The target was a bacterial ParE-like toxin domain-containing protein.

Target sequence: MHYTTRRFWKCYDDLPPQVQETADQCYELLKADPSHPSLHFKKIGKKYWSVRAGLDYRALGVEVESGISWFWIGTHAEYDKLIGKL

Starting nanobody binder, numbered sequentially along the chain: DVQLQASGGGSVQAGGSLRLSCVASQNISRMSSIGWYRQVPGSQRERVALIIDGQANPAGSVEGRFTISRDNAKNSIYLQMNNLKPEDSAVYYCRAYNNQYYWGQGTQVTVSS

A model of the two together, with the target as the first chain:
């Protein structure tokens, strides 16, 4: 199961419209084929998960009992800063 | 392939309420997301509220004031807009997504102070 937080949607709303479209497509693909190579769907540390939303954007989620709760989406540069602090 | 028809817009005083409706030409249960966007002239469309996997996701600016719902039997989604403010004035569009985007015609909402 996949969930989204208020923080995720705040981040999403700040994205350029074209990137929002890429994020929507990424979510559909994640549901249909989580092993798809374009997603780079992977675990980070003990409880975090990441996916690629196009070349320049990433999303982060935290593992919860019934799935993954996505709490952030943003640029690859912002992602690098965030994962250095997890 | 999917046609969306939005209705229910109009003029209302600040603090008032409106209910928008959107009727789809195909079964809305097939859509991975469905909901509402709005646009003020000269600005980009912004998300108002989406239903994704049965879960409502309102924008922060309307949270607590707007409620999105759907009725699969009537092939419709609704936006209940309460405590309207002049900044809510916009053209409201319904949108559906299933591998591609489907946009309805807009319905004008005008909130006067």
């Amino acid at each position: 199961m996949h969930y989204t937080t208020r923080r995720f949607w705040k981040c999403y709303d700040d994205l350029p419209p074209q990137v929002q479209e890429t994020a929507d497509q990424c979510y559909e693909l994640l549901k249909a084929d989580p092993s798809h190579p374009s997603l780079h769907f992977k675990k980070i540390g003990k409880k975090y998960w990441s996916v690629r939303a196009g070349l320049d954007y990433r999303a982060l989620g935290v593992e919860v009992e019934s799935g993954i709760s996505w709490f952030w989406i943003g640029t690859h540069a912002e992602y690098d800063k965030l994962i250095g602090k997890l | 392939d999917v046609q969306l028809q939005a209705s229910g817009g109009g003029s209302v005083q600040a603090g008032g309420s409106l209910r928008l409706s959107c009727v789809a030409s195909q079964n809305i249960s097939r859509m991975s997301s469905i909901g509402w966007y709005r646009q003020v002239p000269g600005s980009q469309r912004e998300r108002v509220a989406l239903i994704i996997d049965g879960q409502a996701n309102p924008a922060g600016s309307v949270e607590g004031r707007f409620t999105i719902s759907r009725d699969n039997a009537k092939n419709s989604i609704y936006l209940q807009m309460n405590n309207l403010k002049p900044e809510d004035s916009a053209v409201y569009y319904c949108r559906a997504y299933n591998n591609q985007y489907y946009w309805g015609q807009g319905t004008q909402v005008t909130v006067s102070s």

All structures and binding effects were computational predictions, with no experimental measurements behind them.

## Design 1: Ser32 and Asn57

The binder mutations were Ser32 to Lys in CDR1 and Asn57 to Leu in CDR2. Ser32 had hydrogen-bonded to and rested against target Glu28, as Asn57 had with target Trp9. Predicted binding was far down against the starting design, which remained the reference. No reliable complex emerged to show which mutation was responsible.

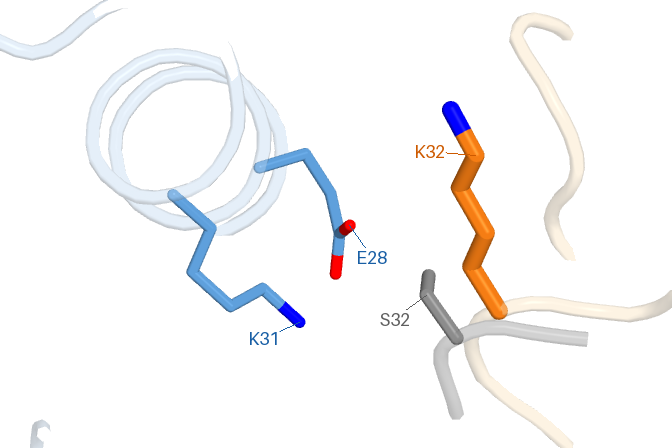
Ser32 to Lys near target Glu28 and Lys31, with the old side chain gray, the new one orange and target residues blue. Here and below, any dashes link polar atoms that lie close in one sampled model; a bond that most other predictions lack is treated as absent in the text.

## Design 2: Asn57 and Tyr97

Asn57 to Leu, beside target Trp9, was paired with Tyr97 to Arg in CDR3, where the ring had lain against target Asp24, Gln25 and Glu28. After these mutations, the binder was expected to bind much more loosely. Its placement was uncertain, so contacts offered no explanation.

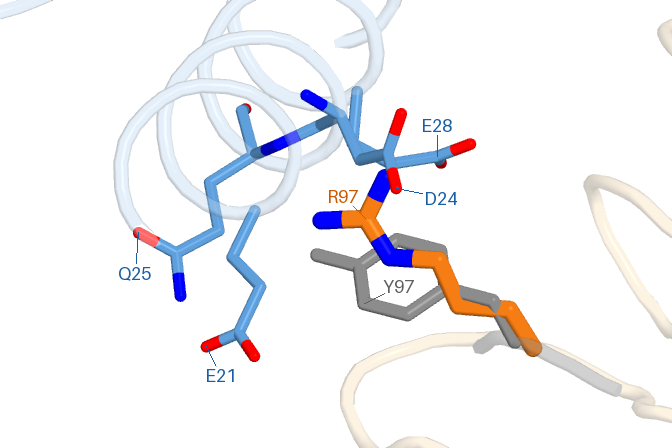
Tyr97 to Arg, laid onto the reference pose, with target Glu21, Asp24, Gln25 and Glu28.

## Design 3: Asn57

Asn57 to Ile alone replaced the amide bonded to target Trp9. Modelled affinity was retained, and the reference stood. Isoleucine still packed against Trp9, suggesting that nonpolar contact with the indole could substitute for the hydrogen bond.

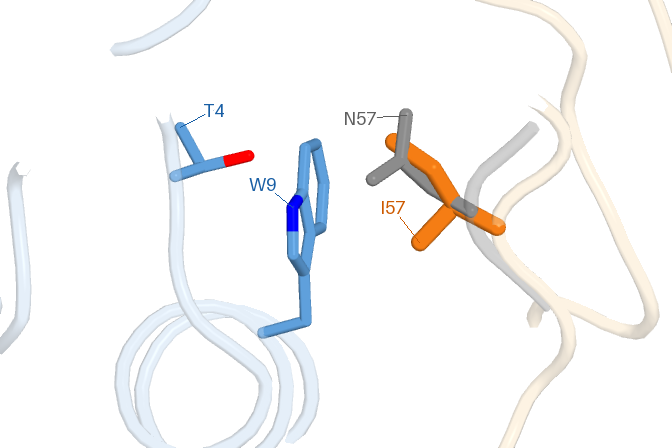
Asn57 to Ile with target Thr4 and Trp9.

## Design 4: Ser33 and Tyr97

Ser33 to Met changed a CDR1 residue without lasting target contact, while Tyr97 to Leu replaced the ring on target Asp24, Gln25 and Glu28. Predicted binding went up, and this design became the reference. Met33 reached target Asp24 and Tyr27, and Leu97 kept Asp24 and Glu28. Binder Ser32 gained a hydrogen bond to target Lys31, and framework Tyr37 and Arg47 engaged target Tyr12. The flexible nonpolar pair may have fitted the helix more closely, though their contributions were not separated.

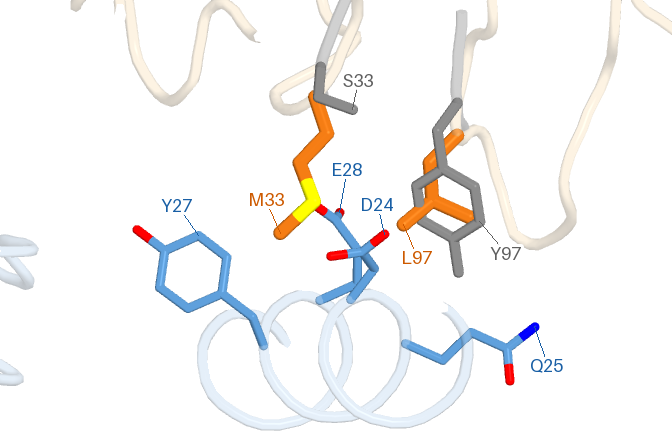
Tyr97 to Leu and Ser33 to Met with target Asp24, Gln25, Tyr27 and Glu28.

## Design 5: Ser32

Ser32 to Asp replaced a hydroxyl hydrogen-bonded to target Glu28 and Lys31. Computed binding was down against the reference. Aspartate formed a salt bridge with Lys31 but lost the bond to Glu28, and repulsion between the carboxylates probably outweighed the gain.

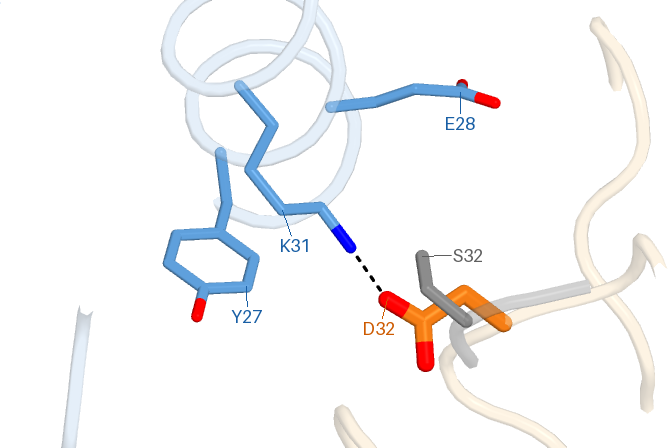
Ser32 to Asp with target Tyr27, Glu28 and Lys31.

## Design 6: Ser32 and Met33

Ser32 to Tyr altered the partner of target Glu28 and Lys31, and Met33 to Asn that of target Asp24 and Tyr27. Afterwards, the binder was predicted to bind far more loosely. It had no dependable pose, so crowding by tyrosine and lost methionine packing were only possible explanations.

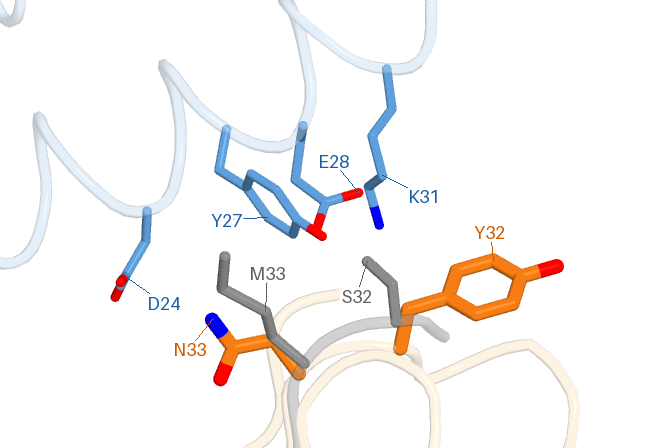
Ser32 to Tyr and Met33 to Asn with target Asp24, Tyr27, Glu28 and Lys31.

## Design 7: Ile52

Ile52 to Phe enlarged a CDR2 side chain nestled against target Trp9 and Tyr27. Predicted affinity was retained, and the mutation was not kept. Phenylalanine held both aromatics and reached target Thr4. That gain was perhaps offset elsewhere, as binder Ser32, Met33 and Tyr37 lost interactions with target Lys31, Tyr27 and Tyr12, respectively.

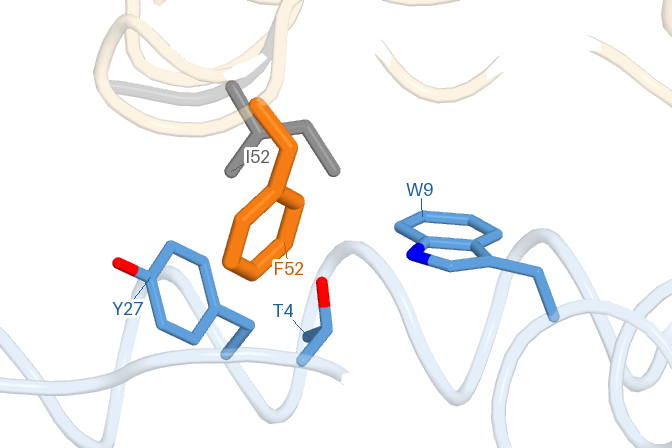
Ile52 to Phe with target Thr4, Trp9 and Tyr27.

## Design 8: Ile52 and Leu97

Ile52 to Pro changed the residue on target Trp9 and Tyr27, and Leu97 to Ile the one on target Asp24 and Glu28. Modelled binding went down sharply. Ile97 kept its partners, but Pro52 left Tyr27 and only grazed Trp9. Poorer coverage of these aromatics was a plausible cause, although binder Ser32 and Met33 picked up contact with them and neither mutation was tested alone.

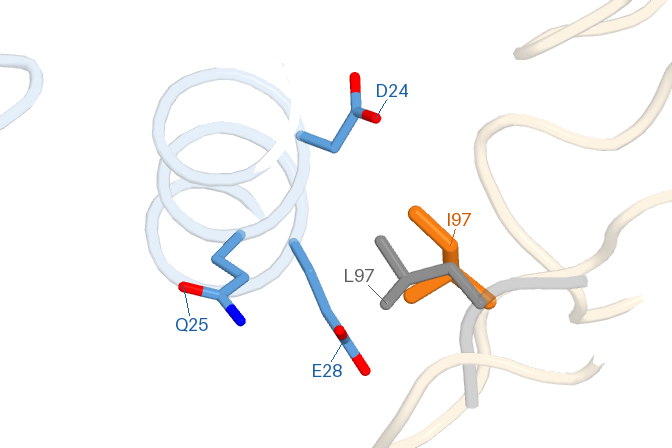
Leu97 to Ile with target Asp24, Gln25 and Glu28.

## Design 9: Ser32

Ser32 to Val removed the hydroxyl bonded to target Glu28 and Lys31. Predicted binding was flat, leaving the reference unchanged. Valine leaned on target Tyr27 and Glu28, while binder Asn99 and Tyr101 gained contact with target Glu28 and Gln25, respectively. These additions apparently balanced the lost hydrogen bonds.

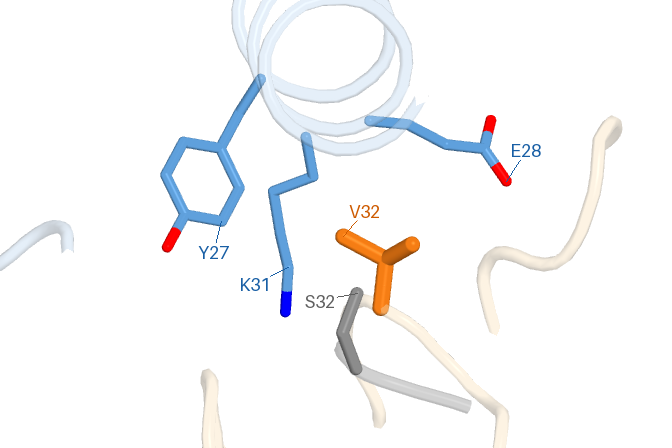
Ser32 to Val with target Tyr27, Glu28 and Lys31.

## Design 10: Tyr101

Tyr101 to Ile replaced a CDR3 ring that lay across target Glu21 and Asp24, hydrogen-bonding to the Glu21 backbone and to Asp24. After this mutation, the binder was expected to bind tighter, and it became the reference. Ile101 touched only Glu21. The backbone of binder Asn99 gained a hydrogen bond to target Glu28, while Ser32 lost its bond to target Lys31. The smaller residue may have let CDR3 settle better, but contacts alone did not explain the gain.

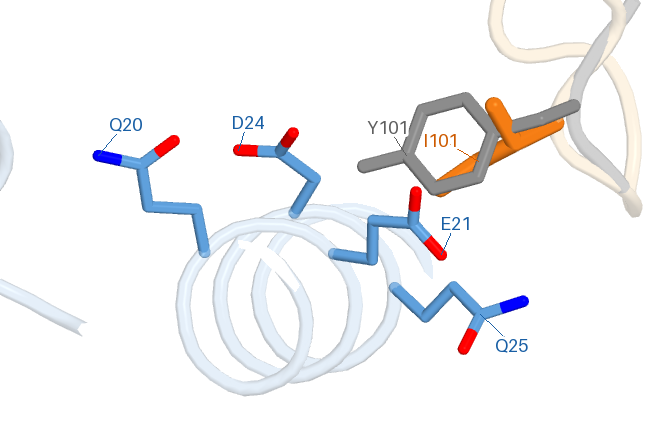
Tyr101 to Ile with target Gln20, Glu21, Asp24 and Gln25.

## Design 11: Asp53

Asp53 to Glu lengthened a CDR2 acid that hydrogen-bonded to target Tyr27 and formed a salt bridge with target Lys31. Computed affinity was retained, as was the reference. Glutamate preserved both interactions, suggesting room for either length. A new salt bridge between binder Arg45 and target Glu21 brought no evident benefit.

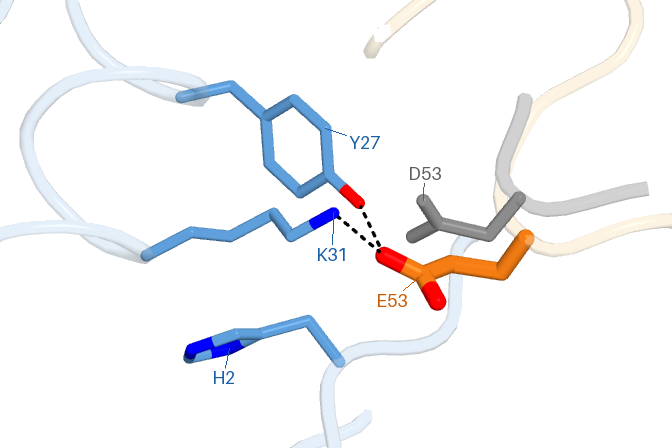
Asp53 to Glu with target His2, Tyr27 and Lys31.

## Design 12: Asp53 and Asn57

Asp53 to Tyr removed the acid facing target Tyr27 and Lys31, and Asn57 to Ile the amide on target Trp9. Predicted binding stayed put, and neither mutation was carried forward. Both new residues packed against the old partners, which may have compensated for the missing polar bonds. Binder Leu50 lost contact with Trp9.

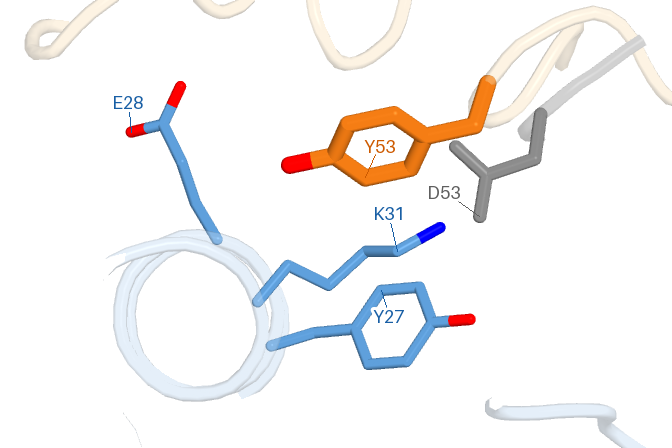
Asp53 to Tyr with target Tyr27, Glu28 and Lys31.

## Design 13: Ala59 and Asn98

Ala59 to Ser in CDR2 and Asn98 to Asp in CDR3 changed residues that only brushed target Asp13 and Glu28, respectively. Modelled binding was flat, and the reference stood. Ser59 remained marginal and Asp98 made no persistent contact, so both were probably too peripheral to matter much. Binder Ser32 regained its bond to target Lys31 as Asn99 lost its bond to Glu28.

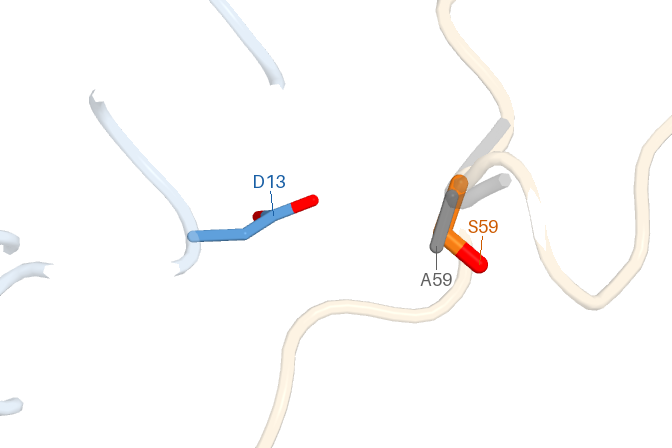
Ala59 to Ser with target Asp13.

## Design 14: Met33 and Leu97

Met33 to Gln and Leu97 to Lys replaced side chains that together covered target Asp24, Gln25, Tyr27 and Glu28. The resulting binder was predicted to bind much more loosely and could not be placed with confidence. Despite its acidity, this stretch of helix may favor nonpolar packing at these positions.

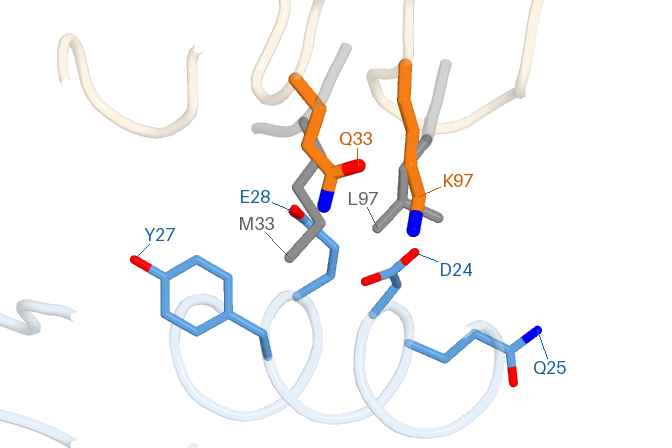
Leu97 to Lys and Met33 to Gln with target Asp24, Gln25, Tyr27 and Glu28.

## Design 15: Ser32 and Asn98

Ser32 to Thr was combined with Asn98 to Arg. In the reference, Ser32 only skimmed target Glu28 and Lys31, and Asn98 scarcely reached Glu28. Predicted affinity improved, making this design the reference. Thr32 packed against target Tyr27 and Glu28 and hydrogen-bonded to Glu28, while Arg98 stayed at the margin. Threonine may have combined valine's packing with serine's hydroxyl, and arginine may have complemented the acidic surface, but neither effect was isolated.

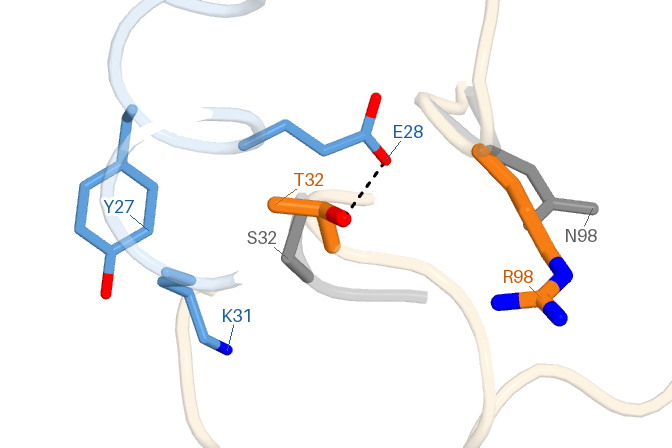
Ser32 to Thr and Asn98 to Arg with target Tyr27, Glu28 and Lys31.

## Design 16: Arg95 and Leu97

Arg95 to Ser replaced the CDR3 salt-bridge partner of target Asp24, and Leu97 to Ile reshaped the residue on target Asp24, Gln25 and Glu28. Computed binding went down steeply, leaving no trustworthy pose. Losing the salt bridge was a plausible cause, but Ile97, also present in design 8, could have contributed.

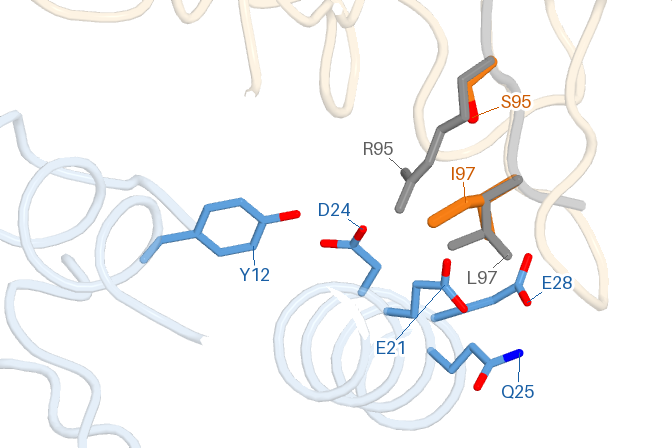
Leu97 to Ile and Arg95 to Ser, laid onto the reference pose, with target Tyr12, Glu21, Asp24, Gln25 and Glu28.

## Design 17: Asp53 and Leu97

Asp53 to Asn neutralized the partner of target Tyr27 and Lys31, and Leu97 to Gly removed the side chain on target Asp24, Gln25 and Glu28. Predicted binding was far down against the reference. Asn53 hydrogen-bonded to Tyr27 and the backbone of target His2 but lacked the salt bridge. Gly97 made no stable contact, and binder Asn99 lost its bond to Glu28, which Met33 now touched. Since design 12 had tolerated losing that bridge, the missing leucine was the likelier cause.

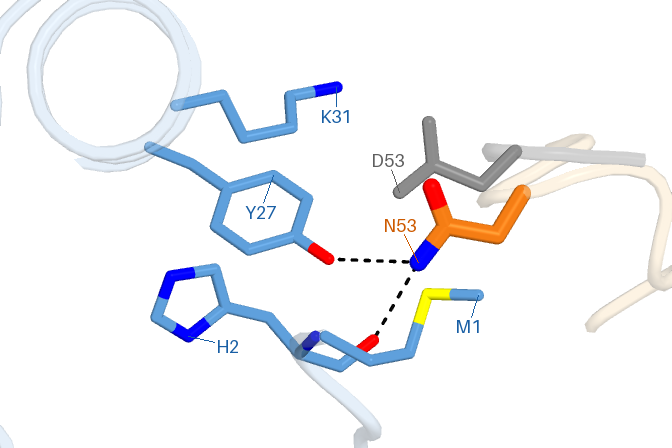
Asp53 to Asn with target Met1, His2, Tyr27 and Lys31.

## Final design and target preferences

Design 15 was the best overall and was predicted to bind far better than the start. It carried Ser32 to Thr, Ser33 to Met, Tyr97 to Leu, Asn98 to Arg and Tyr101 to Ile.

Final sequence: DVQLQASGGGSVQAGGSLRLSCVASQNISRMTMIGWYRQVPGSQRERVALIIDGQANPAGSVEGRFTISRDNAKNSIYLQMNNLKPEDSAVYYCRALRNQIYWGQGTQVTVSS

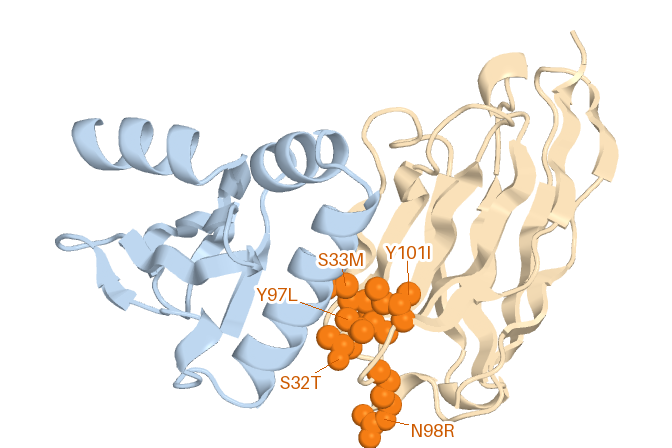
The final complex, with the target pale blue, the binder pale orange and side chains differing from the start as orange spheres.

The predictions favored medium-sized nonpolar side chains, binder Met33, Leu97 and Ile101, along the target helix from Glu21 to Glu28, with a small neutral residue such as threonine at binder position 32. Binder Leu50 and Ile52 covered target Trp9, with Ile52 also on Tyr27, while positions 53 and 57 accepted either polar bonds or packing.

Salt bridges joined binder Arg45, Arg47, Asp53, Glu63 and Arg95 to target Glu21, Asp13, Lys31, Arg6 and Asp24, respectively. Binder Tyr37 and Gln44 met target Tyr12 and Pro17, though no framework position was varied.

The predictions disfavored aspartate at binder position 32. On the weaker evidence of paired mutations, they also argued against bulky residues at 32, polar amides at 33, proline at 52, leucine at 57, removal of Arg95, and basic residues, isoleucine or glycine at 97.